Mutating a nanobody against a bacterial VOC family protein

The target was a bacterial VOC family protein: MIDHFEIKVVAFEECRVFYKNVLEPLGIELKWSDENAAGFGLSSEPNVRFLIEKGVSNSKCHIAFSASNKLQVSAFHQAGLSLGGKCNGKPGLRKHYAPNYYAAFLIDPEGNNVESVVYL

The starting nanobody, numbered sequentially along its chain: QVQLVESGGGLVQAGGSLRLSCAASGFTSSYLILYWYRQAPGKEREWVAAILLSGGETEYADSVKGRFTISRDNAKNTVYLQMNSLKPEDTAVYYCYVHHRRDYWGQGTQVTVSA

Computed backbone of the complex, before any changes:
């Protein structure tokens, strides 16, 4: 489906720390980074699937990362709040999306809507 | 440096109780999930219960709901699995597991439930 996705961010260091910490509970780790870019991917793979790059900010976007269970969704959300991220939806069912759609939402330092989701 | 050590297994009659412990050390993350898995002879390893160490939220497999309780010691280094109303079908080696950058498994503790 999508092989990889990249966003551009102004607050690169802040976003790198944010994504490293909120994605880790989901089994997504920082694969490499330099001063201008960072690549993330599943701990089980060598591949980079999500990237952030220093630059002029894009239009605000929405991205959802897959979780394996509800506890990972909760851990994602808690990690973001501890780093100054903003809640954009507490962990819970979203029946209007799908019957067993369990998700949480954060606003990243760049203003993007970042979600973790699992289908129960 | 990261270590998971299970204890508390043993032989018990059906209907009885056991409390398993998992001592977890060497982790640096605040947002870890500790899982219990079990493996019966000739079967695949299956998930039993999980706890989010930072907030104490828990999840259980359907086969153990209402009988097993996962909890955390206030000292932060030990997770427990209280197993009540044990059945012969609960006979297995029980493992604690954490994923943090890589998979960490304990060596397992044997639980045997006799009829």
């Amino acid at each position: 489906m999508i092989d990889h996705f990249e966003i551009k961010v102004v607050a690169f260091e802040e976003c790198r720390v944010f994504y490293k910490n909120v994605l880790e509970p989901l089994g997504i780790e920082l694969k490499w980074s330099d001063e201008n870019a960072a690549g993330f991917g599943l701990s089980s793979e060598p591949n980079v699937r999500f990237l952030i790059e220093k630059g002029v900010s894009n239009s605000k976007c929405h991205i959802a990362f897959s979780a394996s269970n509800k506890l990972q969704v909760s851990a994602f959300h808690q990690a973001g709040l501890s780093l100054g991220g903003k809640c954009n939806g507490k962990p819970g069912l979203r029946k209007h999306y799908a019957p067993n759609y369990y998700a949480a939402f954060l606003i990243d330092p760049e203003g993007n809507n970042v979600e973790s989701v699992v289908y129960l | 440096q990261v270590q998971l050590v299970e204890s508390g297994g043993g032989l018990v009659q059906a209907g009885g109780s056991l409390r398993l412990s998992c001592a977890a050390s060497g982790f640096t993350s605040s947002y870890l999930i500790l899982y219990w898995y079990r493996q019966a002879p000739g079967k695949e390893r299956e998930w039993v219960a999980a706890i989010l160490l930072s907030g104490g939220e828990t999840e259980y497999a359907d086969s153990v709901k209402g009988r097993f309780t996962i909890s955390r010691d206030n000292a932060k280094n030990t997770v427990y699995l209280q197993m009540n109303s044990l059945k012969p079908e609960d006979t297995a080696v029980y493992y604690c597991y954490v994923h943090h950058r890589r998979d960490y498994w304990g060596q397992g503790t044997q639980v045997t439930v006799s009829a």

All structures and binding outcomes here were computed rather than measured.

The first trial paired Leu52Val with Thr58Ile in CDR2, and predicted affinity fell far below that of the baseline, the best design so far. Leu52 had rested against the target's helical Ser74 and Ala75, while Thr58 only grazed its Leu71. The variant could not be placed reliably on the target. Valine may have been too short, but either mutation could have been responsible.

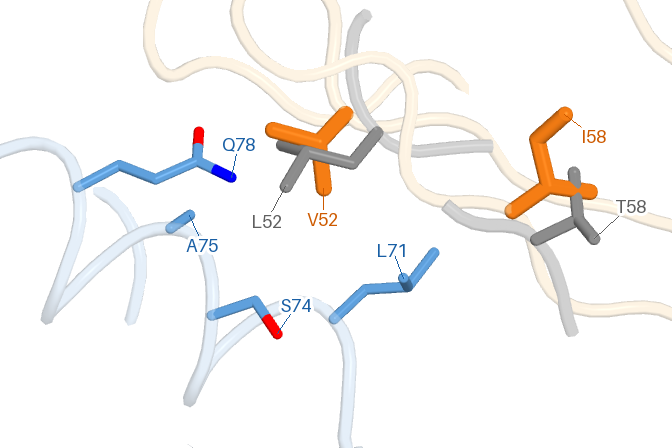
Leu52Val and Thr58Ile near the target's Leu71, Ser74, Ala75 and Gln78, with old side chains gray, new ones orange and target residues blue. Only one of the repeated predictions is pictured each time, with dashes for its possible hydrogen bonds; the text follows the consensus of the predictions, so the two can differ.

Once Ser54Asp was made in CDR2, the modelled interaction weakened. Serine had hydrogen-bonded to the target's Gln78, whereas aspartate hardly reached it. The binder's Glu57 gained contact with the target's Leu71, apparently too little to compensate.

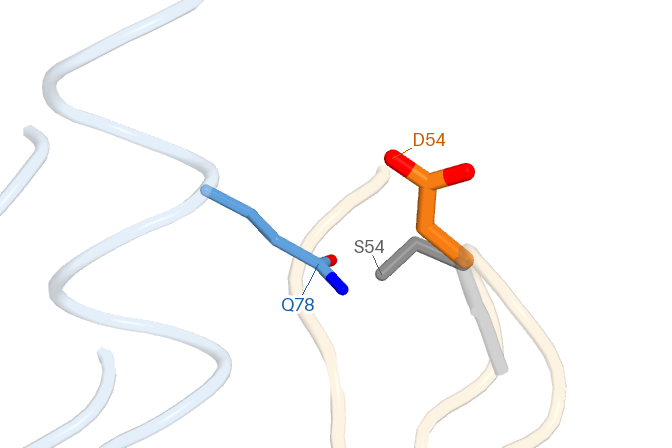
Ser54Asp beside the target's Gln78.

Ile51Leu, Leu52Lys and His100Leu together were predicted to reduce affinity sharply, leaving no dependable binding mode. Ile51 had only brushed the target's Leu71. The other mutations put a charge where leucine met the target's Ser74 and Ala75, and removed the CDR3 histidine that hydrogen-bonded to its Glu24. Either was a plausible cause.

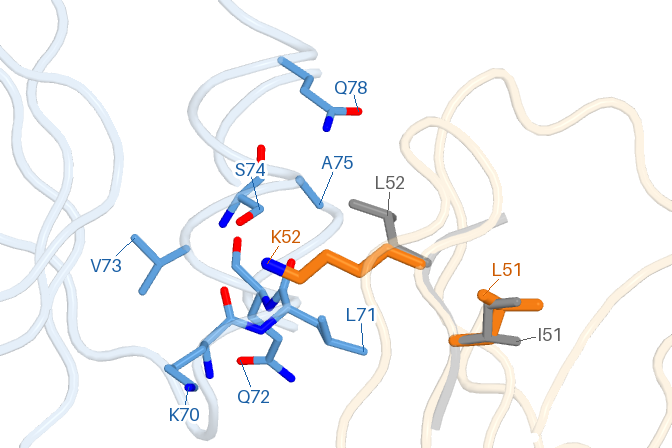
Leu52Lys and Ile51Leu overlaid on the earlier pose, along the target's Lys70 to Ala75 and Gln78.

What Tyr35Phe, Ile51Pro and Glu57Arg did to predicted binding was reduce it greatly. The complex became uncertain. Phenylalanine lacked the hydroxyl with which CDR1's Tyr35 bonded to the target's loop residue Asn69, and arginine reversed the charge of a hydrogen-bond partner of its Ser74. Proline may also have distorted the start of CDR2.

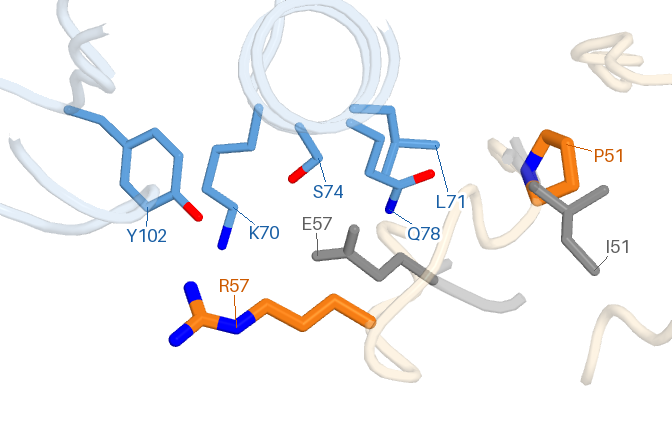
Glu57Arg and Ile51Pro overlaid on the earlier pose, near the target's Lys70, Leu71, Ser74, Gln78 and Tyr102.

When Tyr35Lys, Ile51Leu and Glu59Lys went into the binder, computed affinity dropped steeply, and no trustworthy complex emerged. Glu59 in CDR2 had formed a salt bridge with the target's Lys70, which a lysine might instead repel. The tyrosine that bonded to the target's Asn69 was gone too, so the cause remained open.

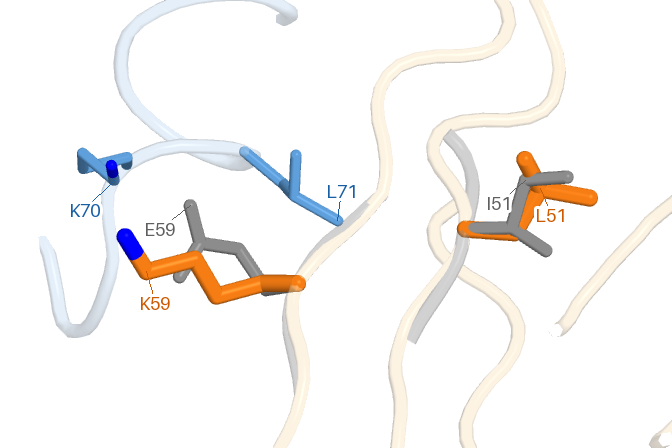
Glu59Lys and Ile51Leu overlaid on the earlier pose, beside the target's Lys70 and Leu71.

With Ile33Leu and Ile51Leu, predicted affinity was greatly diminished, and the binder's position became unclear. Ile33 in CDR1 had nestled against the target's Leu71 and Gln72. Both swaps kept size and hydrophobicity while moving a branch point, suggesting that shape mattered at one or both positions.

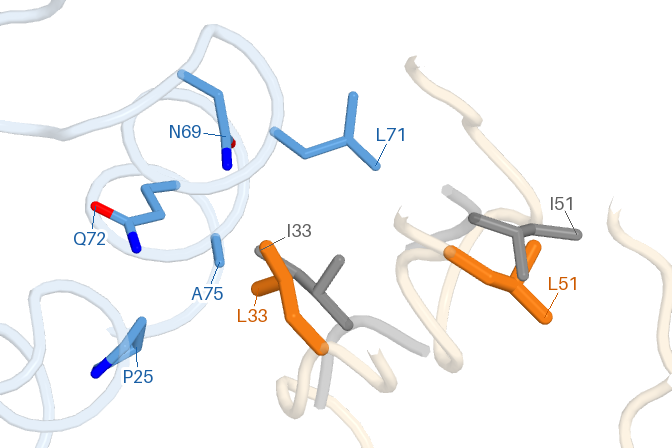
Ile33Leu and Ile51Leu near the target's Pro25, Asn69, Leu71, Gln72 and Ala75.

Once Tyr35Trp was made, the predicted interaction was undermined. Tryptophan lay against the target's Asn69 without tyrosine's hydrogen bond, and the binder's His100 lost its bond to the target's Glu24. The larger ring may have shifted the binder enough to disturb that separate contact.

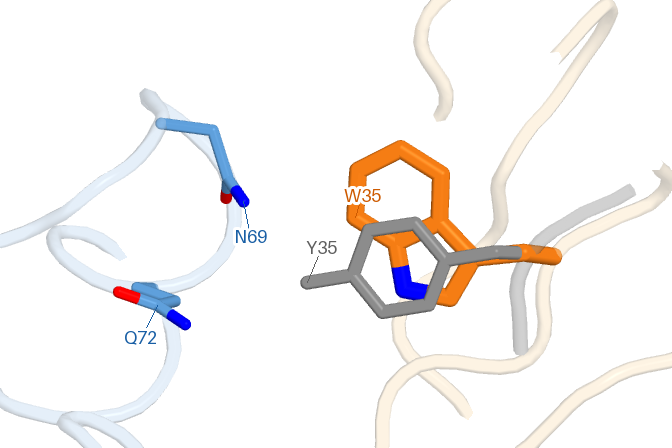
Tyr35Trp beside the target's Asn69 and Gln72.

Ile33Phe, Leu52Tyr and Gly55Val, compared with the baseline, were predicted to cut affinity severely. No convincing arrangement was found. Aromatic rings replaced the aliphatic side chains lying along the target's Leu71 to Ala75, and valine added bulk where CDR2 skimmed its Gln78. Crowding was a reasonable but unconfirmed explanation.

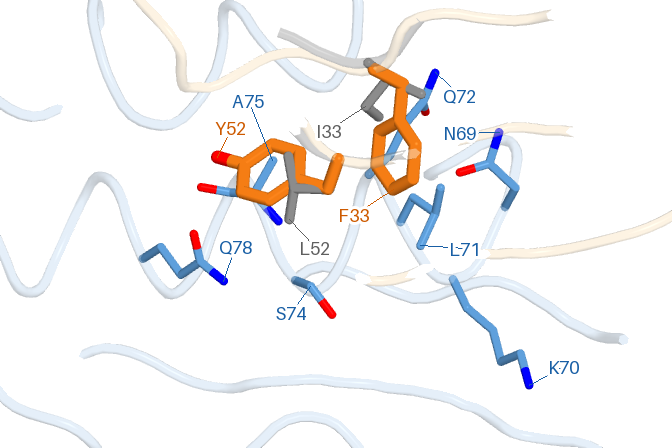
Ile33Phe and Leu52Tyr overlaid on the earlier pose, by the target's Asn69 to Gln72, Ser74, Ala75 and Gln78.

The computed effect of Tyr31His and Leu52Pro was a large loss of binding, with no credible placement on the target. Tyr31 in CDR1 had covered the target's Gln78 and Ala79 and hydrogen-bonded to its Ser82. Histidine offered less reach, while proline removed leucine's side chain and constrained the backbone, so both may have contributed.

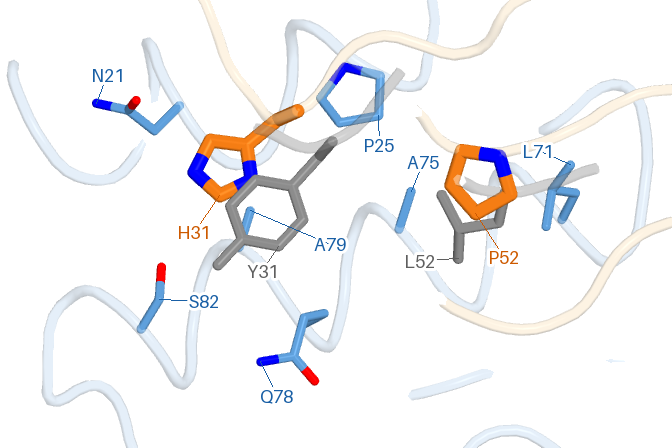
Tyr31His and Leu52Pro near the target's Leu71, Ala75, Gln78, Ala79 and Ser82.

When Glu59Asp went into the binder, predicted affinity rose, and this variant became the baseline. The shorter acid stayed against the target's Lys70 and Leu71 but lost the salt bridge, which was evidently dispensable. The binder's Glu57 gained contact with the target's Leu71, although that had also happened with Ser54Asp, so the contacts did not fully explain the gain.

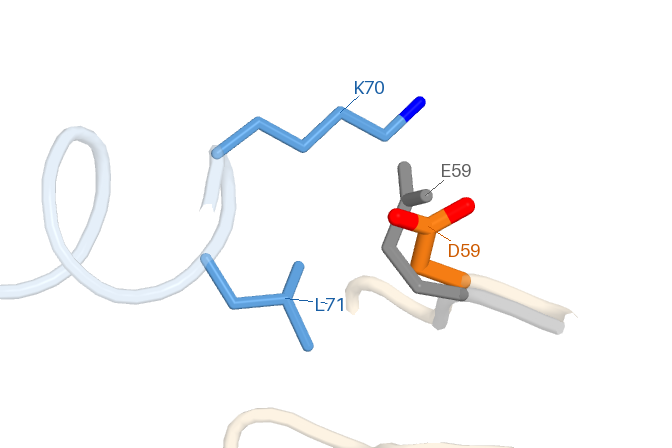
Glu59Asp beside the target's Lys70 and Leu71.

With Ile33Gln, predicted affinity fell far below the new baseline, and the binding mode was unresolved. This single mutation isolated the residue lying against the target's Leu71 and Gln72. A flexible polar amide was probably a poor substitute for isoleucine's compact hydrocarbon surface.

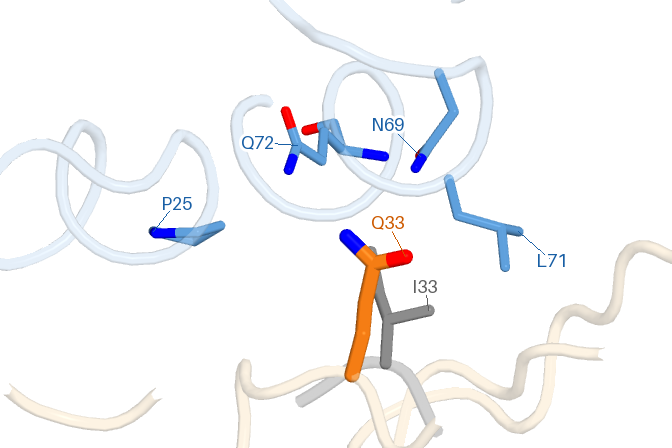
Ile33Gln near the target's Pro25, Asn69, Leu71 and Gln72.

Once Leu52Ile and Ser54Glu were made, the modelled interaction stayed about as strong, and the baseline was kept. Isoleucine retained the target's Ser74 and Ala75 and added Leu71, while glutamate lost serine's hydrogen bond to the target's Gln78. The binder's Glu57 bonded to that glutamine instead, and its Ile33 and His99 settled against the target's Ala75 and Ser43, respectively. Gains and losses may have cancelled.

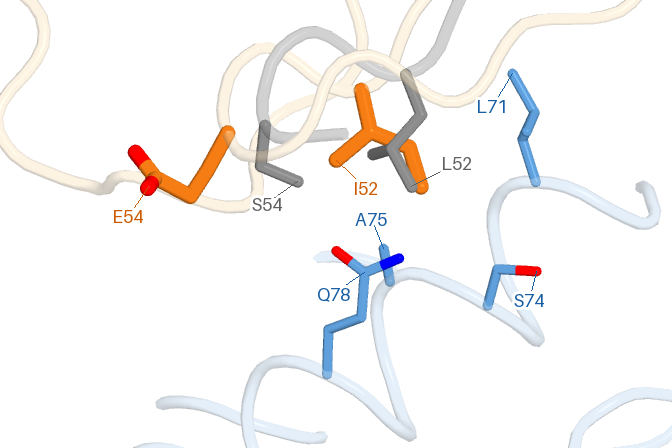
Leu52Ile and Ser54Glu near the target's Leu71, Ser74, Ala75 and Gln78.

Ala50Phe and His99Leu were predicted to lower affinity greatly, and the pair gave no reliable complex. A large ring replaced the small CDR2 alanine just touching the target's Leu71, and leucine could not reproduce the hydrogen bond from CDR3's His99 to the target's loop residue Ser43. Their effects could not be separated.

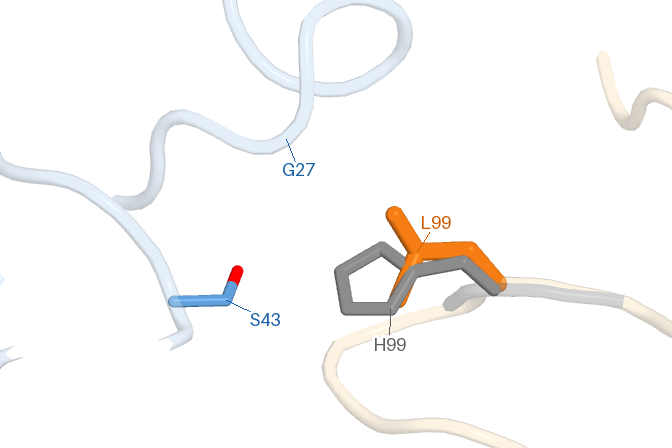
His99Leu overlaid on the earlier pose, near the target's Gly27 and Ser43.

What Tyr31Leu, Tyr35Phe and Ile51Glu did to modelled binding was weaken it drastically. Leu31 kept contact with the target's Ala79 but lost Gln78 and the bond to Ser82. Phe35 scarcely met the target's Asn69, Glu51 stayed marginal, and the binder's His99 lost its bond to the target's Ser43. The missing hydrogen bonds suggested that hydrophobic replacements could not do the tyrosines' work, though no mutation was isolated.

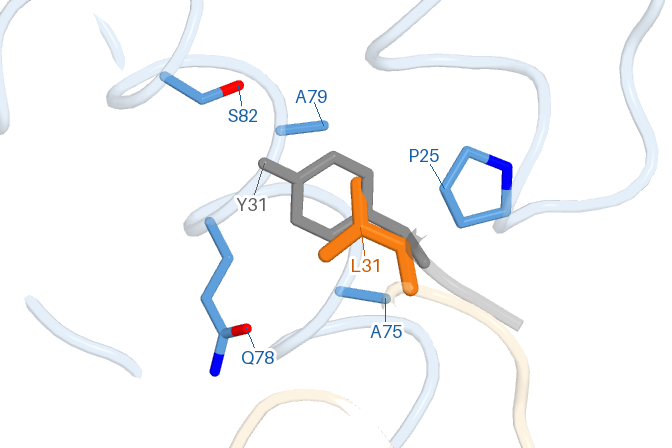
Tyr31Leu near the target's Pro25, Ala75, Gln78, Ala79 and Ser82.

When Ile33Ser went into the binder, predicted affinity plunged and the docking became uncertain. Serine was small and polar, and probably left the target's Leu71 and Gln72 poorly covered. Like glutamine, it pointed to a need for a well-fitting hydrophobic side chain here.

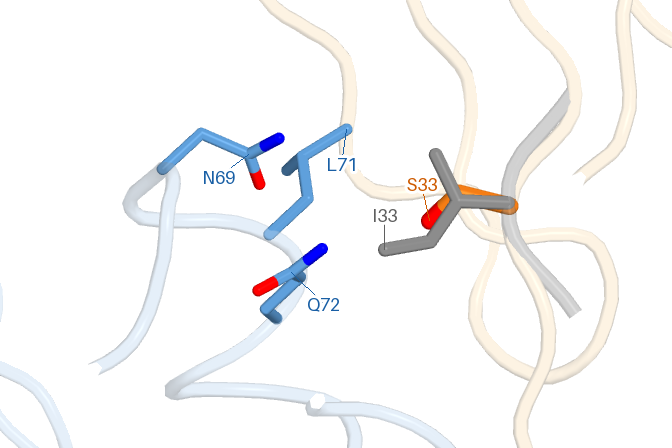
Ile33Ser overlaid on the earlier pose, by the target's Asn69, Leu71 and Gln72.

With Ala50Glu, computed affinity was much diminished. Glutamate pressed against the target's Leu71, which alanine had only skimmed, and the binder's Leu52 also gained contact there. The extra contact did not help, perhaps because it confined a charged group beside a hydrophobic side chain.

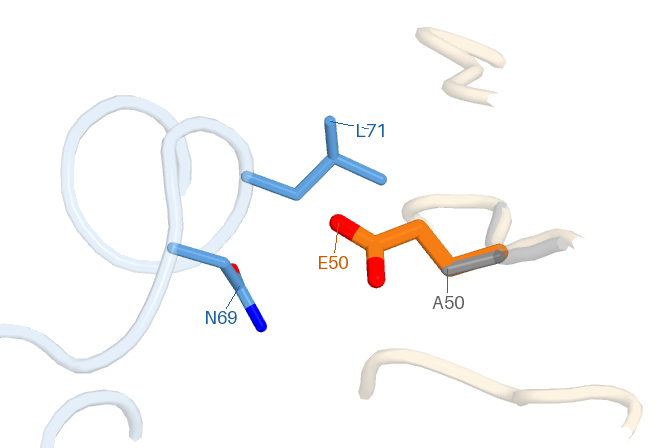
Ala50Glu beside the target's Asn69 and Leu71.

Once Tyr35Pro was made, the predicted interaction was severely undermined, with no well-defined complex. Proline could not supply tyrosine's hydrogen bond to the target's Asn69, and it may also have disrupted the binder's local backbone.

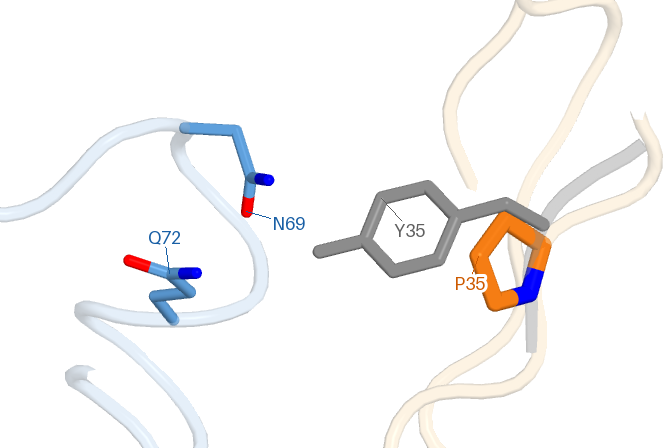
Tyr35Pro near the target's Asn69 and Gln72.

Ser29Tyr and Arg101Asn were predicted to enhance affinity, and both were carried forward. Ser29 in CDR1 had made no steady contact, but tyrosine lay across the target's helical Asn21, Glu24 and Pro25 and hydrogen-bonded to the backbone of Asn21. In CDR3, Arg101 had only brushed the target's Glu29 and Ser43, whereas Asn101 bonded through its own backbone to the target's Glu24. The swap also removed a positive charge that had been near the target's Lys20 in the starting design. Either mutation, or both, could have helped.

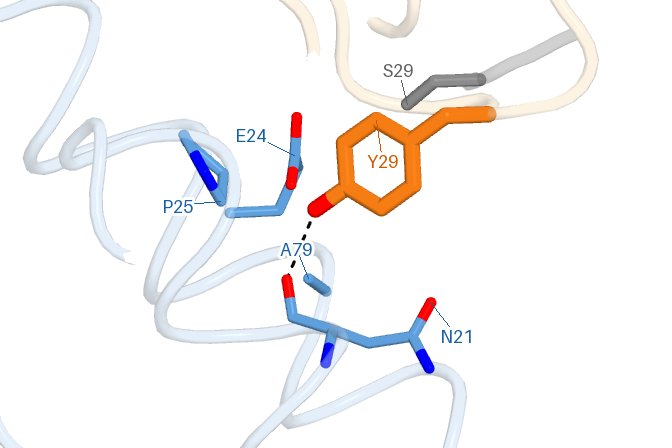
Ser29Tyr near the target's Asn21, Glu24, Pro25 and Ala79.

What Ser30Lys, Gly55Asp and Asp59Glu did to predicted binding was improve it, and all were kept. Lys30 in CDR1, like the serine, made no lasting contact. Asp55 hydrogen-bonded to the target's Gln78, which glycine had hardly touched. The restored Glu59 stayed against the target's Lys70 and Leu71, now bonding to the lysine's backbone rather than forming a salt bridge. The binder's Tyr31 also reached the target's Ala75, and its Tyr35 gained a bond to the target's Gln72. These additions plausibly explained the gain, though no mutation could be credited alone.

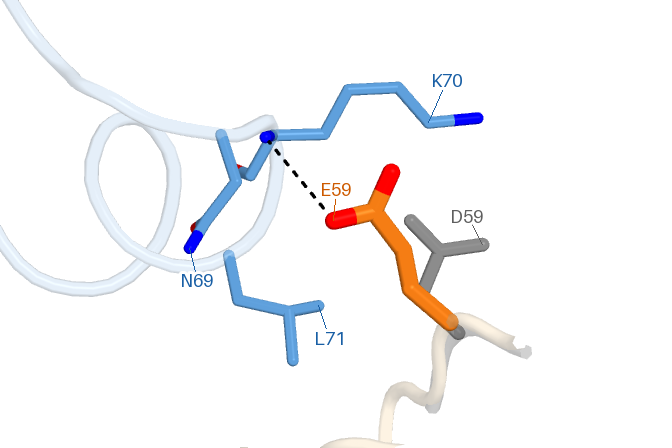
Asp59Glu beside the target's Asn69, Lys70 and Leu71.

The best design overall carried Ser29Tyr, Ser30Lys, Gly55Asp and Arg101Asn, with position 59 back at glutamate. It was predicted to bind far better than the start, through a confidently modelled interface.

Its sequence was: QVQLVESGGGLVQAGGSLRLSCAASGFTYKYLILYWYRQAPGKEREWVAAILLSDGETEYADSVKGRFTISRDNAKNTVYLQMNSLKPEDTAVYYCYVHHNRDYWGQGTQVTVSA

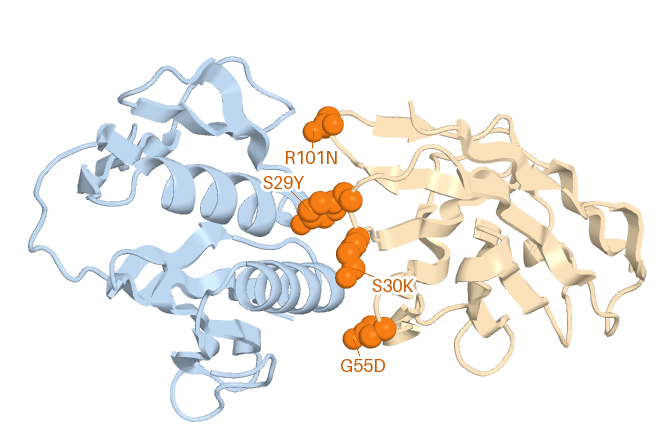
The final complex, with the target pale blue, the binder pale orange and side chains that differ from the start as orange spheres.

For this target, the predictions favored aliphatic side chains against the helix around its Leu71 and Ala75: isoleucine at binder position 33, leucine or possibly isoleucine at 52, and a small alanine at 50. They favored tyrosines at binder positions 31 and 35, the first reaching the target's Ser82 and the second its Asn69 and Gln72. The best design added a tyrosine at 29 to cover the target's Asn21, Glu24 and Pro25.

Around that core, the favored binder residues were hydrogen-bond partners: Ser54 and Asp55 for the target's Gln78, Glu57 for its Ser74, His99 for its Ser43, and His100 and the Asn101 backbone for its Glu24. Either acid suited position 59, with no salt bridge required. The predictions argued against glutamine or serine at binder position 33, glutamate at 50, tryptophan or proline at 35, and aspartate at 54. Positive charges at 52, 57 or 59 and aromatic rings at 33, 50 or 52 also looked risky, but were seen only alongside other mutations.